The binder is a nanobody, and its target is a restriction endonuclease type IV Mrr domain-containing protein from Thermofilum sp., possibly a single domain of it.

Target sequence: MVADLSPLYAVKATLEKSGFKVLENPTIRGLSGFEHGFDFVAIKEGRRIAISIKRAEPLPIALELAKALDVEDEVIIAVYGTLPFGLQAPGNKGRVKLVEFLEASELEEKLLDALA

Starting design: QVQLVETGGGLVQTGGSLRLSCKASGRTFSSLEAGWFRQAPGKERDFVAKITKSGRFPTYADSVKGRFTISRDNASNMVYLLMNNLKPEDTAVYYCAAGPSVISIGSSYESLVYWGQGTQVTVSS

Backbone model:
Amino acid sequence: MVADLSPLYAVKATLEKSGFKVLENPTIRGLSGFEHGFDFVAIKEGRRIAISIKRAEPLPIALELAKALDVEDEVIIAVYGTLPFGLQAPGNKGRVKLVEFLEASELEEKLLDALA
Amino acid sequence: QVQLVETGGGLVQTGGSLRLSCKASGRTFSSLEAGWFRQAPGKERDFVAKITKSGRFPTYADSVKGRFTISRDNASNMVYLLMNNLKPEDTAVYYCAAGPSVISIGSSYESLVYWGQGTQVTVSS
């Protein structure tokens, strides 16, 4: 068996192995009233987490952070590349988390850290 | 807090090999990612390699892929960089770094990255 190296497959597989029910390409209505798309929503024992995969570029990251701040859900953003140091946004007790990756193979370990 | 000390730098000929070591002190090192960065004179600090906290997943800058190998030993609080087939452009001060694998928004993550003092690597023609 050869594992799919795509980031989407790695994220989904990790969430399912962790016991989450995974919804693909969901939308979540934000506090603003706008509908926001995510790559996944993961649900387990009353916990609901929105997950997106983005490139490490200033504009995509800023837009995704704005989406994350507009929903009440936990949000994990898996970022392909290296983010500049000094990213700051109003936080709410770790509700919004980022993990950086350069290879899809590292996502299992990093997502498990973020889910904890 | 974590303190990082690099050793193993020195002068080596083109095509040679060198192994850098980074010893960490502090109880939380095994919960952090670790990596190596380098800075040549007059240049910005560049990413070289990093490795997840478990040691299972190394990643590399394109310029060193296939030549350099990062590893870690959490039992001894060590991180290593094996550098093979060295080239003059690898000449730099090499820094060990450690930090969290998960960035929680609303915190200053810059204060959570620990850096060593650096070790000089010089590759002669």
């Amino acid at each position: 068996m050869v594992a799919d190296l795509s980031p989407l497959y790695a994220v989904k597989a990790t969430l399912e192995k962790s016991g989450f029910k995974v919804l693909e390409n969901p939308t979540i209505r934000g506090l603003s009233g706008f509908e926001h798309g995510f790559d996944f929503v993961a649900i387990k024992e009353g916990r609901r987490i929105a997950i997106s995969i983005k490139r490490a570029e200033p504009l995509p990251i800023a837009l995704e952070l704005a989406k994350a701040l507009d929903v009440e859900d936990e949000v994990i953003i898996a970022v392909y590349g290296t983010l500049p140091f000094g990213l700051q946004a109003p936080g709410n007790k770790g509700r919004v988390k980022l993990v950086e990756f350069l290879e899809a193979s590292e996502l299992e370990e990093k997502l498990l850290d973020a889910l904890a | 807090q974590v303190q990082l000390v690099e050793t193993g730098g020195g002068l080596v000929q083109t095509g040679g090999s060198l192994r850098l070591s980074c010893k960490a002190s502090g109880r939380t090192f095994s919960s952090l990612e670790a990596g190596w960065f380098r800075q040549a004179p007059g240049k910005e600090r560049d990413f070289v390699a990093k490795i997840t906290k478990s040691g299972r997943f190394p990643t590399y800058a394109d310029s060193v892929k296939g030549r350099f190998t990062i590893s870690r030993d959490n039992a001894s609080n060590m991180v290593y960089l094996l550098m093979n087939n060295l080239k003059p452009e690898d000449t730099a001060v090499y820094y060990c770094a450690a930090g969290p694998s998960v960035i929680s928004i609303g915190s200053s993550y810059e204060s959570l990255v620990y850096w060593g003092q650096g070790t000089q690597v010089t590759v002669s023609s």

Both chains are numbered sequentially, without an antibody numbering scheme. The binder's CDR3 runs along a target strand, with I103 and I105 forming backbone hydrogen bonds to target L98 and V96. CDR2 rests on the helix bearing target E109, while binder E33 and K53 form salt bridges with target K110 and D113.

All structures and binding outcomes here are computed predictions, and none has been measured. Each candidate is built on and compared with the reference, the best design so far.

## Candidate 1

Is E33A predicted to improve, impair or maintain binding?

Result: It is predicted to impair binding severely. Alanine cannot keep this CDR1 glutamate's salt bridge with target K110, and no reliable pose emerges. The charge pair may help settle the starting design.

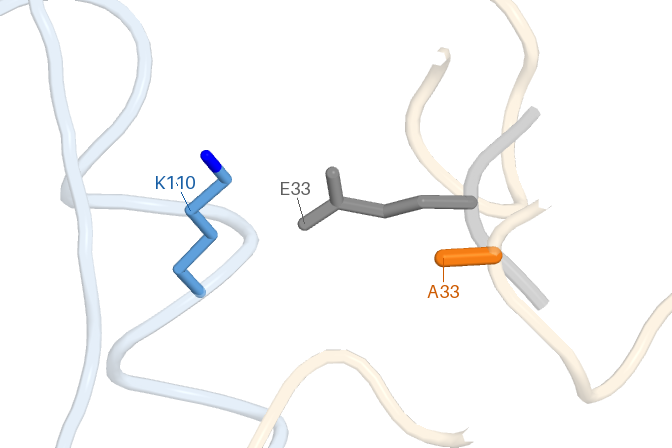
E33A beside target K110, with the old side chain gray, the new one orange and target residues blue. Dashes in these pictures mark polar contacts in a single prediction; some don't hold up in repeat predictions, and the text doesn't count them.

## Candidate 2

True or false: S101Y strengthens predicted binding.

Result: False; predicted binding is much weaker. Binder S101, in CDR3, hydrogen-bonds to target D113. The tyrosine variant has no dependable placement, perhaps because the ring needs more room than the helix leaves.

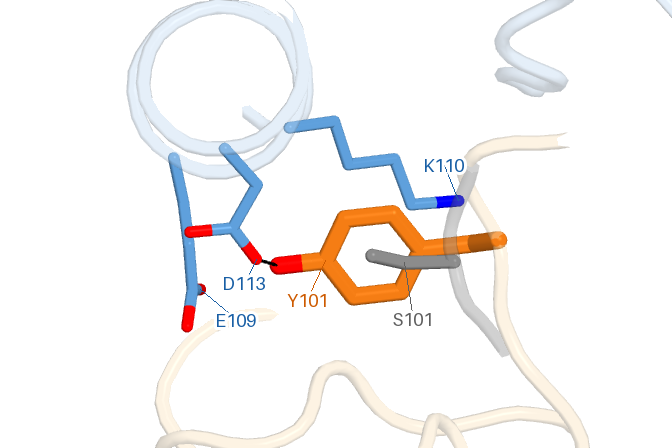
S101Y with target E109, K110 and D113.

## Candidate 3

What is expected to happen to binding with F57L and S101E?

Result: It is expected to drop steeply. Binder F57, in CDR2, lies against target S105, E106 and E109, and leucine offers less flat surface. Glutamate at 101 would bring a negative charge toward target D113. Either could explain why the model cannot settle on a pose.

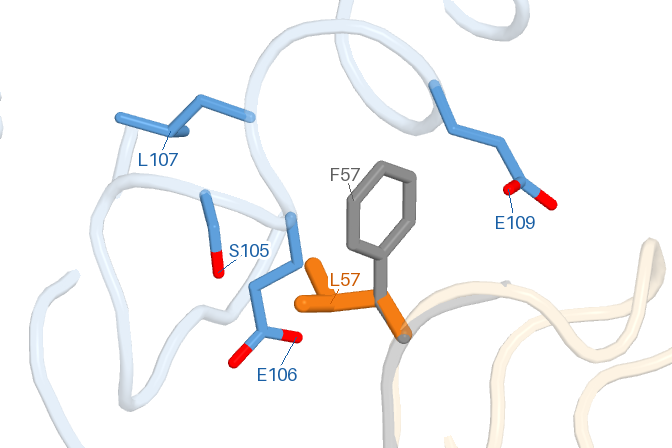
F57L, laid onto the earlier design's pose, with target S105, E106, L107 and E109.

## Candidate 4

Do T52Q and G106F together raise predicted binding?

Result: They don't; they lower it greatly. Binder T52 touches and hydrogen-bonds to target E109, while G106 grazes the target's A89–G91 loop. Both replacements are larger and might crowd these sites, but the docking is too uncertain to tell.

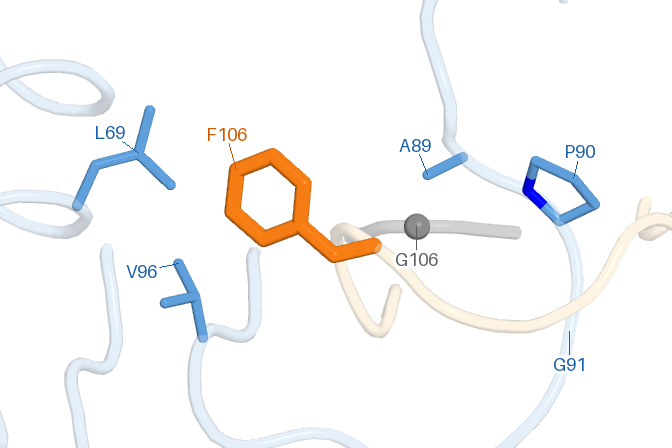
G106F with target L69, A89, P90, G91 and V96.

## Candidate 5

Would you expect E33T with I103L to make a better or a worse binder?

Result: A much worse one, by prediction, with no trustworthy pose. Threonine gives up the salt bridge to target K110, as alanine did. Binder I103 pairs with target L98 through its backbone, which leucine could also do, so the lost charge is the likelier, though unproven, cause.

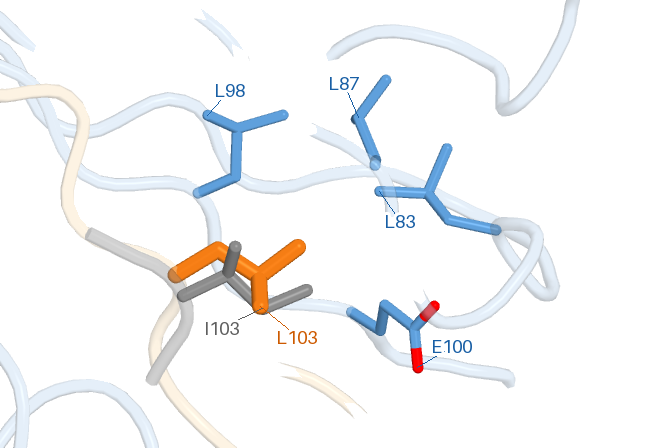
I103L with target L83, L87, L98 and E100.

## Candidate 6

Is the V102Y, S104L variant expected to gain or lose affinity?

Result: It is expected to gain affinity. In CDR3, tyrosine keeps valine's contacts with target K97, D113 and A114, though not V99. Leucine nestles against target G94 and K97, which serine only brushed. The larger side chains plausibly cover more of the target.

Elsewhere, binder S101 adds a backbone hydrogen bond to target D113, and framework F47 moves from target L102 to F85. The E33 and K53 salt bridges disappear, so neither is indispensable in this setting. This candidate becomes the reference.

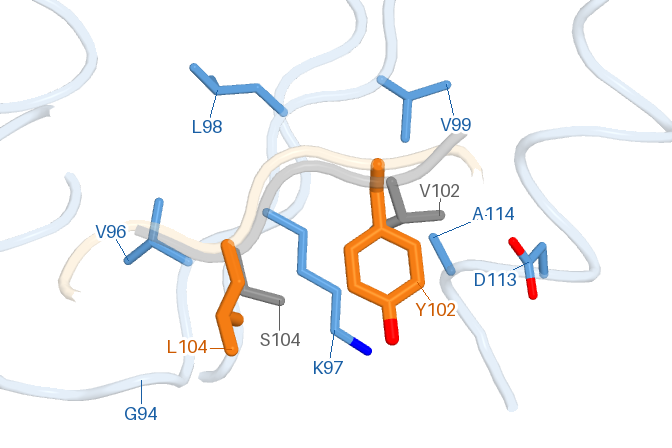
V102Y and S104L with target G94, V96, K97, L98, V99, D113 and A114.

## Candidate 7

Are P100R and S107D predicted to improve, impair or maintain binding?

Result: They are predicted to impair it. Binder P100 and S107 lightly touch target D113 and Q88, respectively, and neither charged replacement finds a lasting partner. The E33 and K53 salt bridges return, but the F47 contact and S101 backbone bond just gained are lost. Removing proline may loosen CDR3.

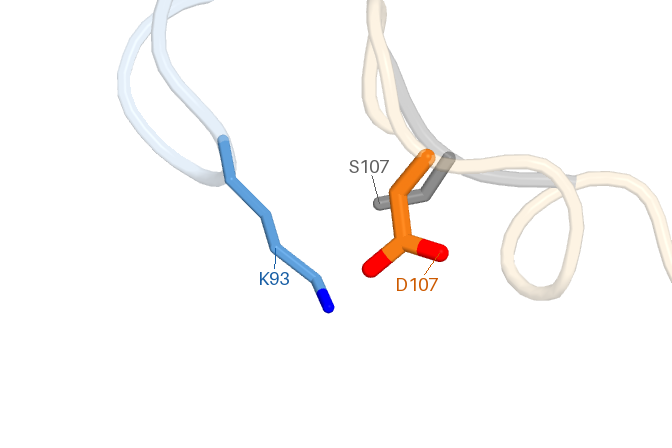
S107D with target K93.

## Candidate 8

True or false: L104F strengthens predicted binding.

Result: False; it is predicted to be far weaker. Leucine fits against target G94 and K97, whereas phenylalanine yields no convincing complex. A rigid ring may be too bulky here.

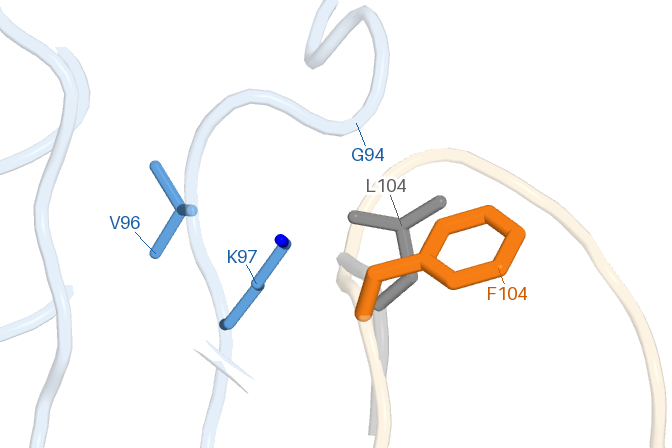
L104F with target G94, V96 and K97.

## Candidate 9

What happens to predicted binding in the Y102G variant?

Result: It falls sharply, and the pose becomes uncertain. Glycine removes the side chain spanning target K97, D113 and A114. Its flexibility may also unsettle the neighboring backbone pairing.

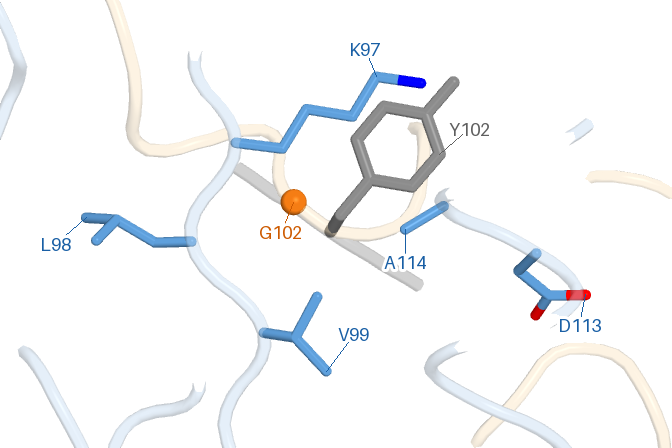
Y102G with target K97, L98, V99, D113 and A114.

## Candidate 10

Do Y102F and S108V raise predicted binding?

Result: They don't; they lower it. Phenylalanine retains tyrosine's partners and adds target V99, while valine loses serine's faint contact with target Q88. Binder S101 also loses its backbone bond to target D113. The tyrosine hydroxyl may matter, but the paired mutation prevents a firm conclusion.

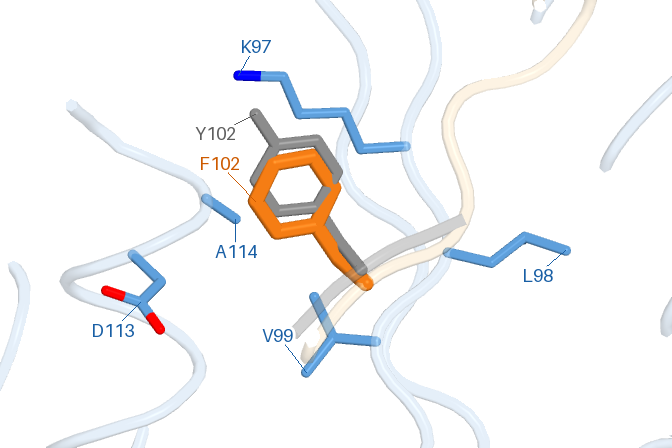
Y102F with target K97, L98, V99, D113 and A114.

## Candidate 11

Should Y102L with S108L give a better or a worse binder?

Result: A far worse binder is predicted, with no credible placement. Leucine replaces the ring lying on target K97, D113 and A114, and another replaces the serine near target Q88. Since the smaller valine supports a pose at 102 in the starting design, size alone is an unlikely explanation.

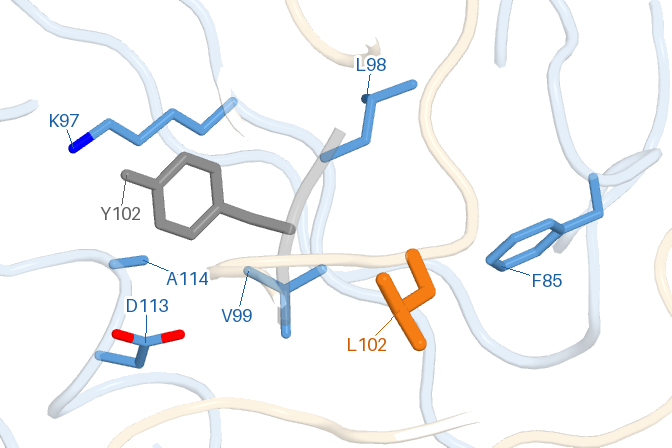
Y102L, laid onto the earlier design's pose, with target F85, K97, L98, V99, D113 and A114.

## Candidate 12

Is the I105V, G106L variant expected to gain or lose affinity?

Result: It is expected to lose affinity. Valine keeps the backbone bond to target V96 and the contacts with L65, V96 and L98, but no longer reaches A89. Leucine touches target L69 but forfeits glycine's backbone bond to A89. The binder shifts, and K53 loses its backbone bond to target E109, suggesting that CDR3 changes can disturb CDR2.

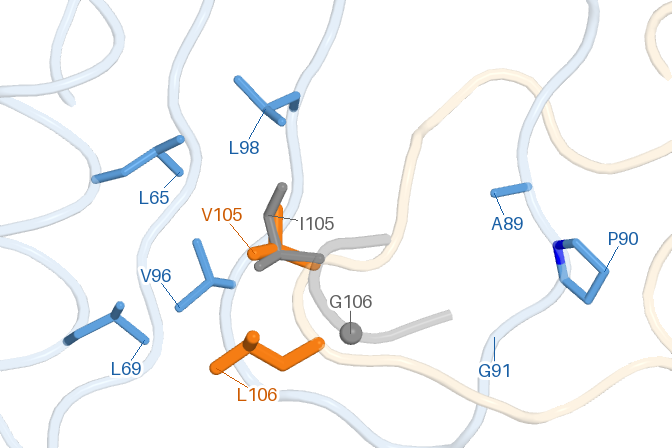
I105V and G106L with target L65, L69, A89, P90, G91, V96 and L98.

## Candidate 13

Is S107I predicted to improve, impair or maintain binding?

Result: It is predicted to improve binding. Serine skims target Q88, and isoleucine skims both Q88 and G94. Binder F57 also gains contact with target E103, while K50 comes near the like-charged target K110. These small changes do not clearly explain the gain. S107I joins the reference.

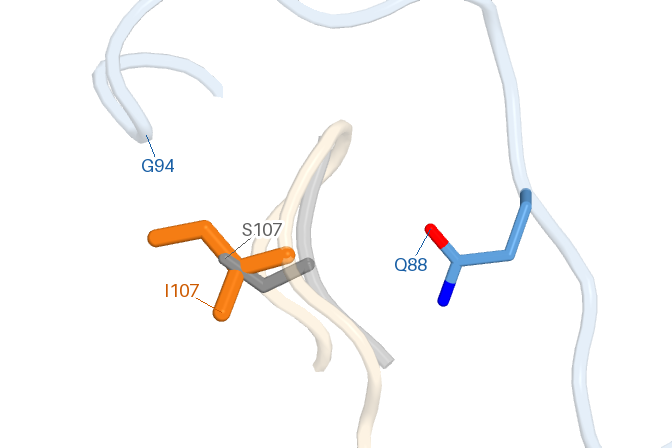
S107I with target Q88 and G94.

## Candidate 14

True or false: K53H with T59R strengthens predicted binding.

Result: True, predicted binding improves. In CDR2, histidine keeps the backbone bond to target E109 and adds another hydrogen bond and packing there. Threonine at 59 hardly reaches target T82 and E106. The longer arginine forms a salt bridge with E106, hydrogen-bonds to T82 and the G81 backbone, and leans on L102.

These additions seem to outweigh arginine's closeness to target K110, and binder K50 is no longer near that lysine. Both mutations enter the reference, with their separate contributions unknown.

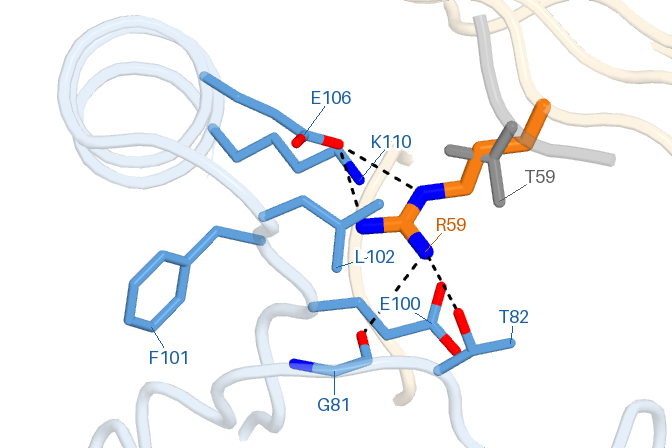
T59R with target G81, T82, E100, F101, L102, E106 and K110.

## Candidate 15

What happens to predicted binding in the S108D variant?

Result: It likely stays put. Serine and aspartate both just graze target Q88, so the added charge appears to have little to act on. The reference keeps serine.

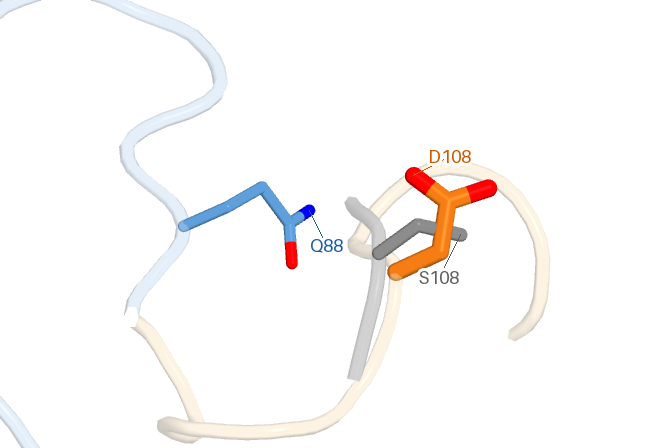
S108D with target Q88.

## Candidate 16

Does S31D raise predicted binding?

Result: It doesn't; predicted binding is about flat. Neither side chain at this CDR1 position makes sustained contact with the target, and the mutation is not kept.

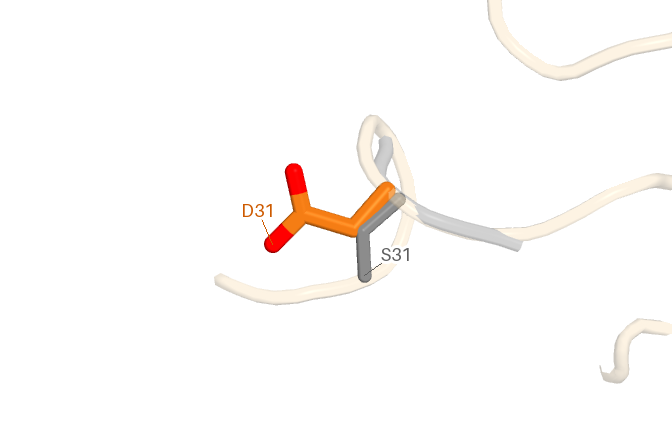
S31D, with no target residue close enough to be drawn.

## Candidate 17

Would you expect K50E to make a better or a worse binder?

Result: A much worse one, as modelled. In the reference, CDR2 residue K50 forms a salt bridge with target E100. Glutamate puts two negative charges together, presumably turning attraction into repulsion.

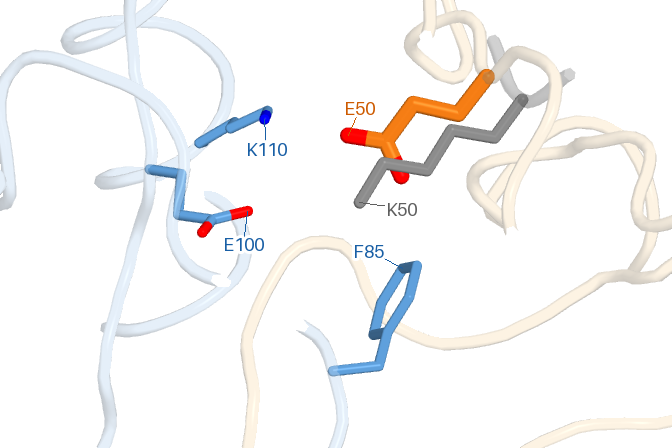
K50E with target F85, E100 and K110.

## Candidate 18

Is the L104T variant expected to gain or lose affinity?

Result: Likely neither; predicted affinity holds about level. Threonine still contacts target G94 but lets go of K97. Binder H53 gains a hydrogen bond to target D113 and I103 meets target L87, perhaps offsetting the loss of S101's backbone bond to D113. The reference keeps leucine.

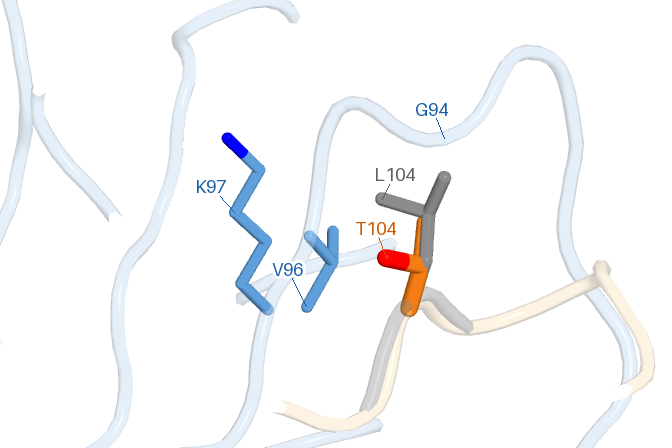
L104T with target G94, V96 and K97.

## What the target wants

The best design is candidate 14, carrying K53H, T59R, V102Y, S104L and S107I. Its interface is confidently modelled, and it is predicted to bind far better than the starting design.

Final design: QVQLVETGGGLVQTGGSLRLSCKASGRTFSSLEAGWFRQAPGKERDFVAKITHSGRFPRYADSVKGRFTISRDNASNMVYLLMNNLKPEDTAVYYCAAGPSYILIGISYESLVYWGQGTQVTVSS

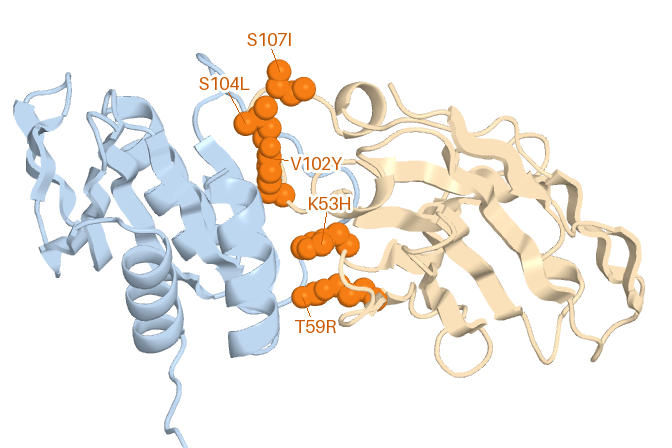
The whole final complex, with the target pale blue, the binder pale orange and side chains that differ from the start as orange spheres.

The predictions favor a CDR3 that pairs its backbone with target L98 and V96 through I103 and I105, with the hydrophobic I105 resting among target L65, A89, V96 and L98. Around this core, they favor a small hydrogen-bonding serine at 101, tyrosine at 102, a moderately sized leucine or threonine at 104, and isoleucine at 107. Binder aromatics F37, F47 and Y109 gather around target F85.

In CDR2, the favored arrangement has T52, H53 and S54 hydrogen-bonding to target E109 and F57 lying on the helix. Positive side chains at 50 and 59 meet target E100 and E106.

The predictions disfavor an acid at binder position 50, rings at 101 or 104, glycine at 102 and, at least in the starting design, loss of E33. Enlarging G106 also looks risky, though it is only tried alongside other mutations. Aspartate at 31 or 108 offers no predicted benefit.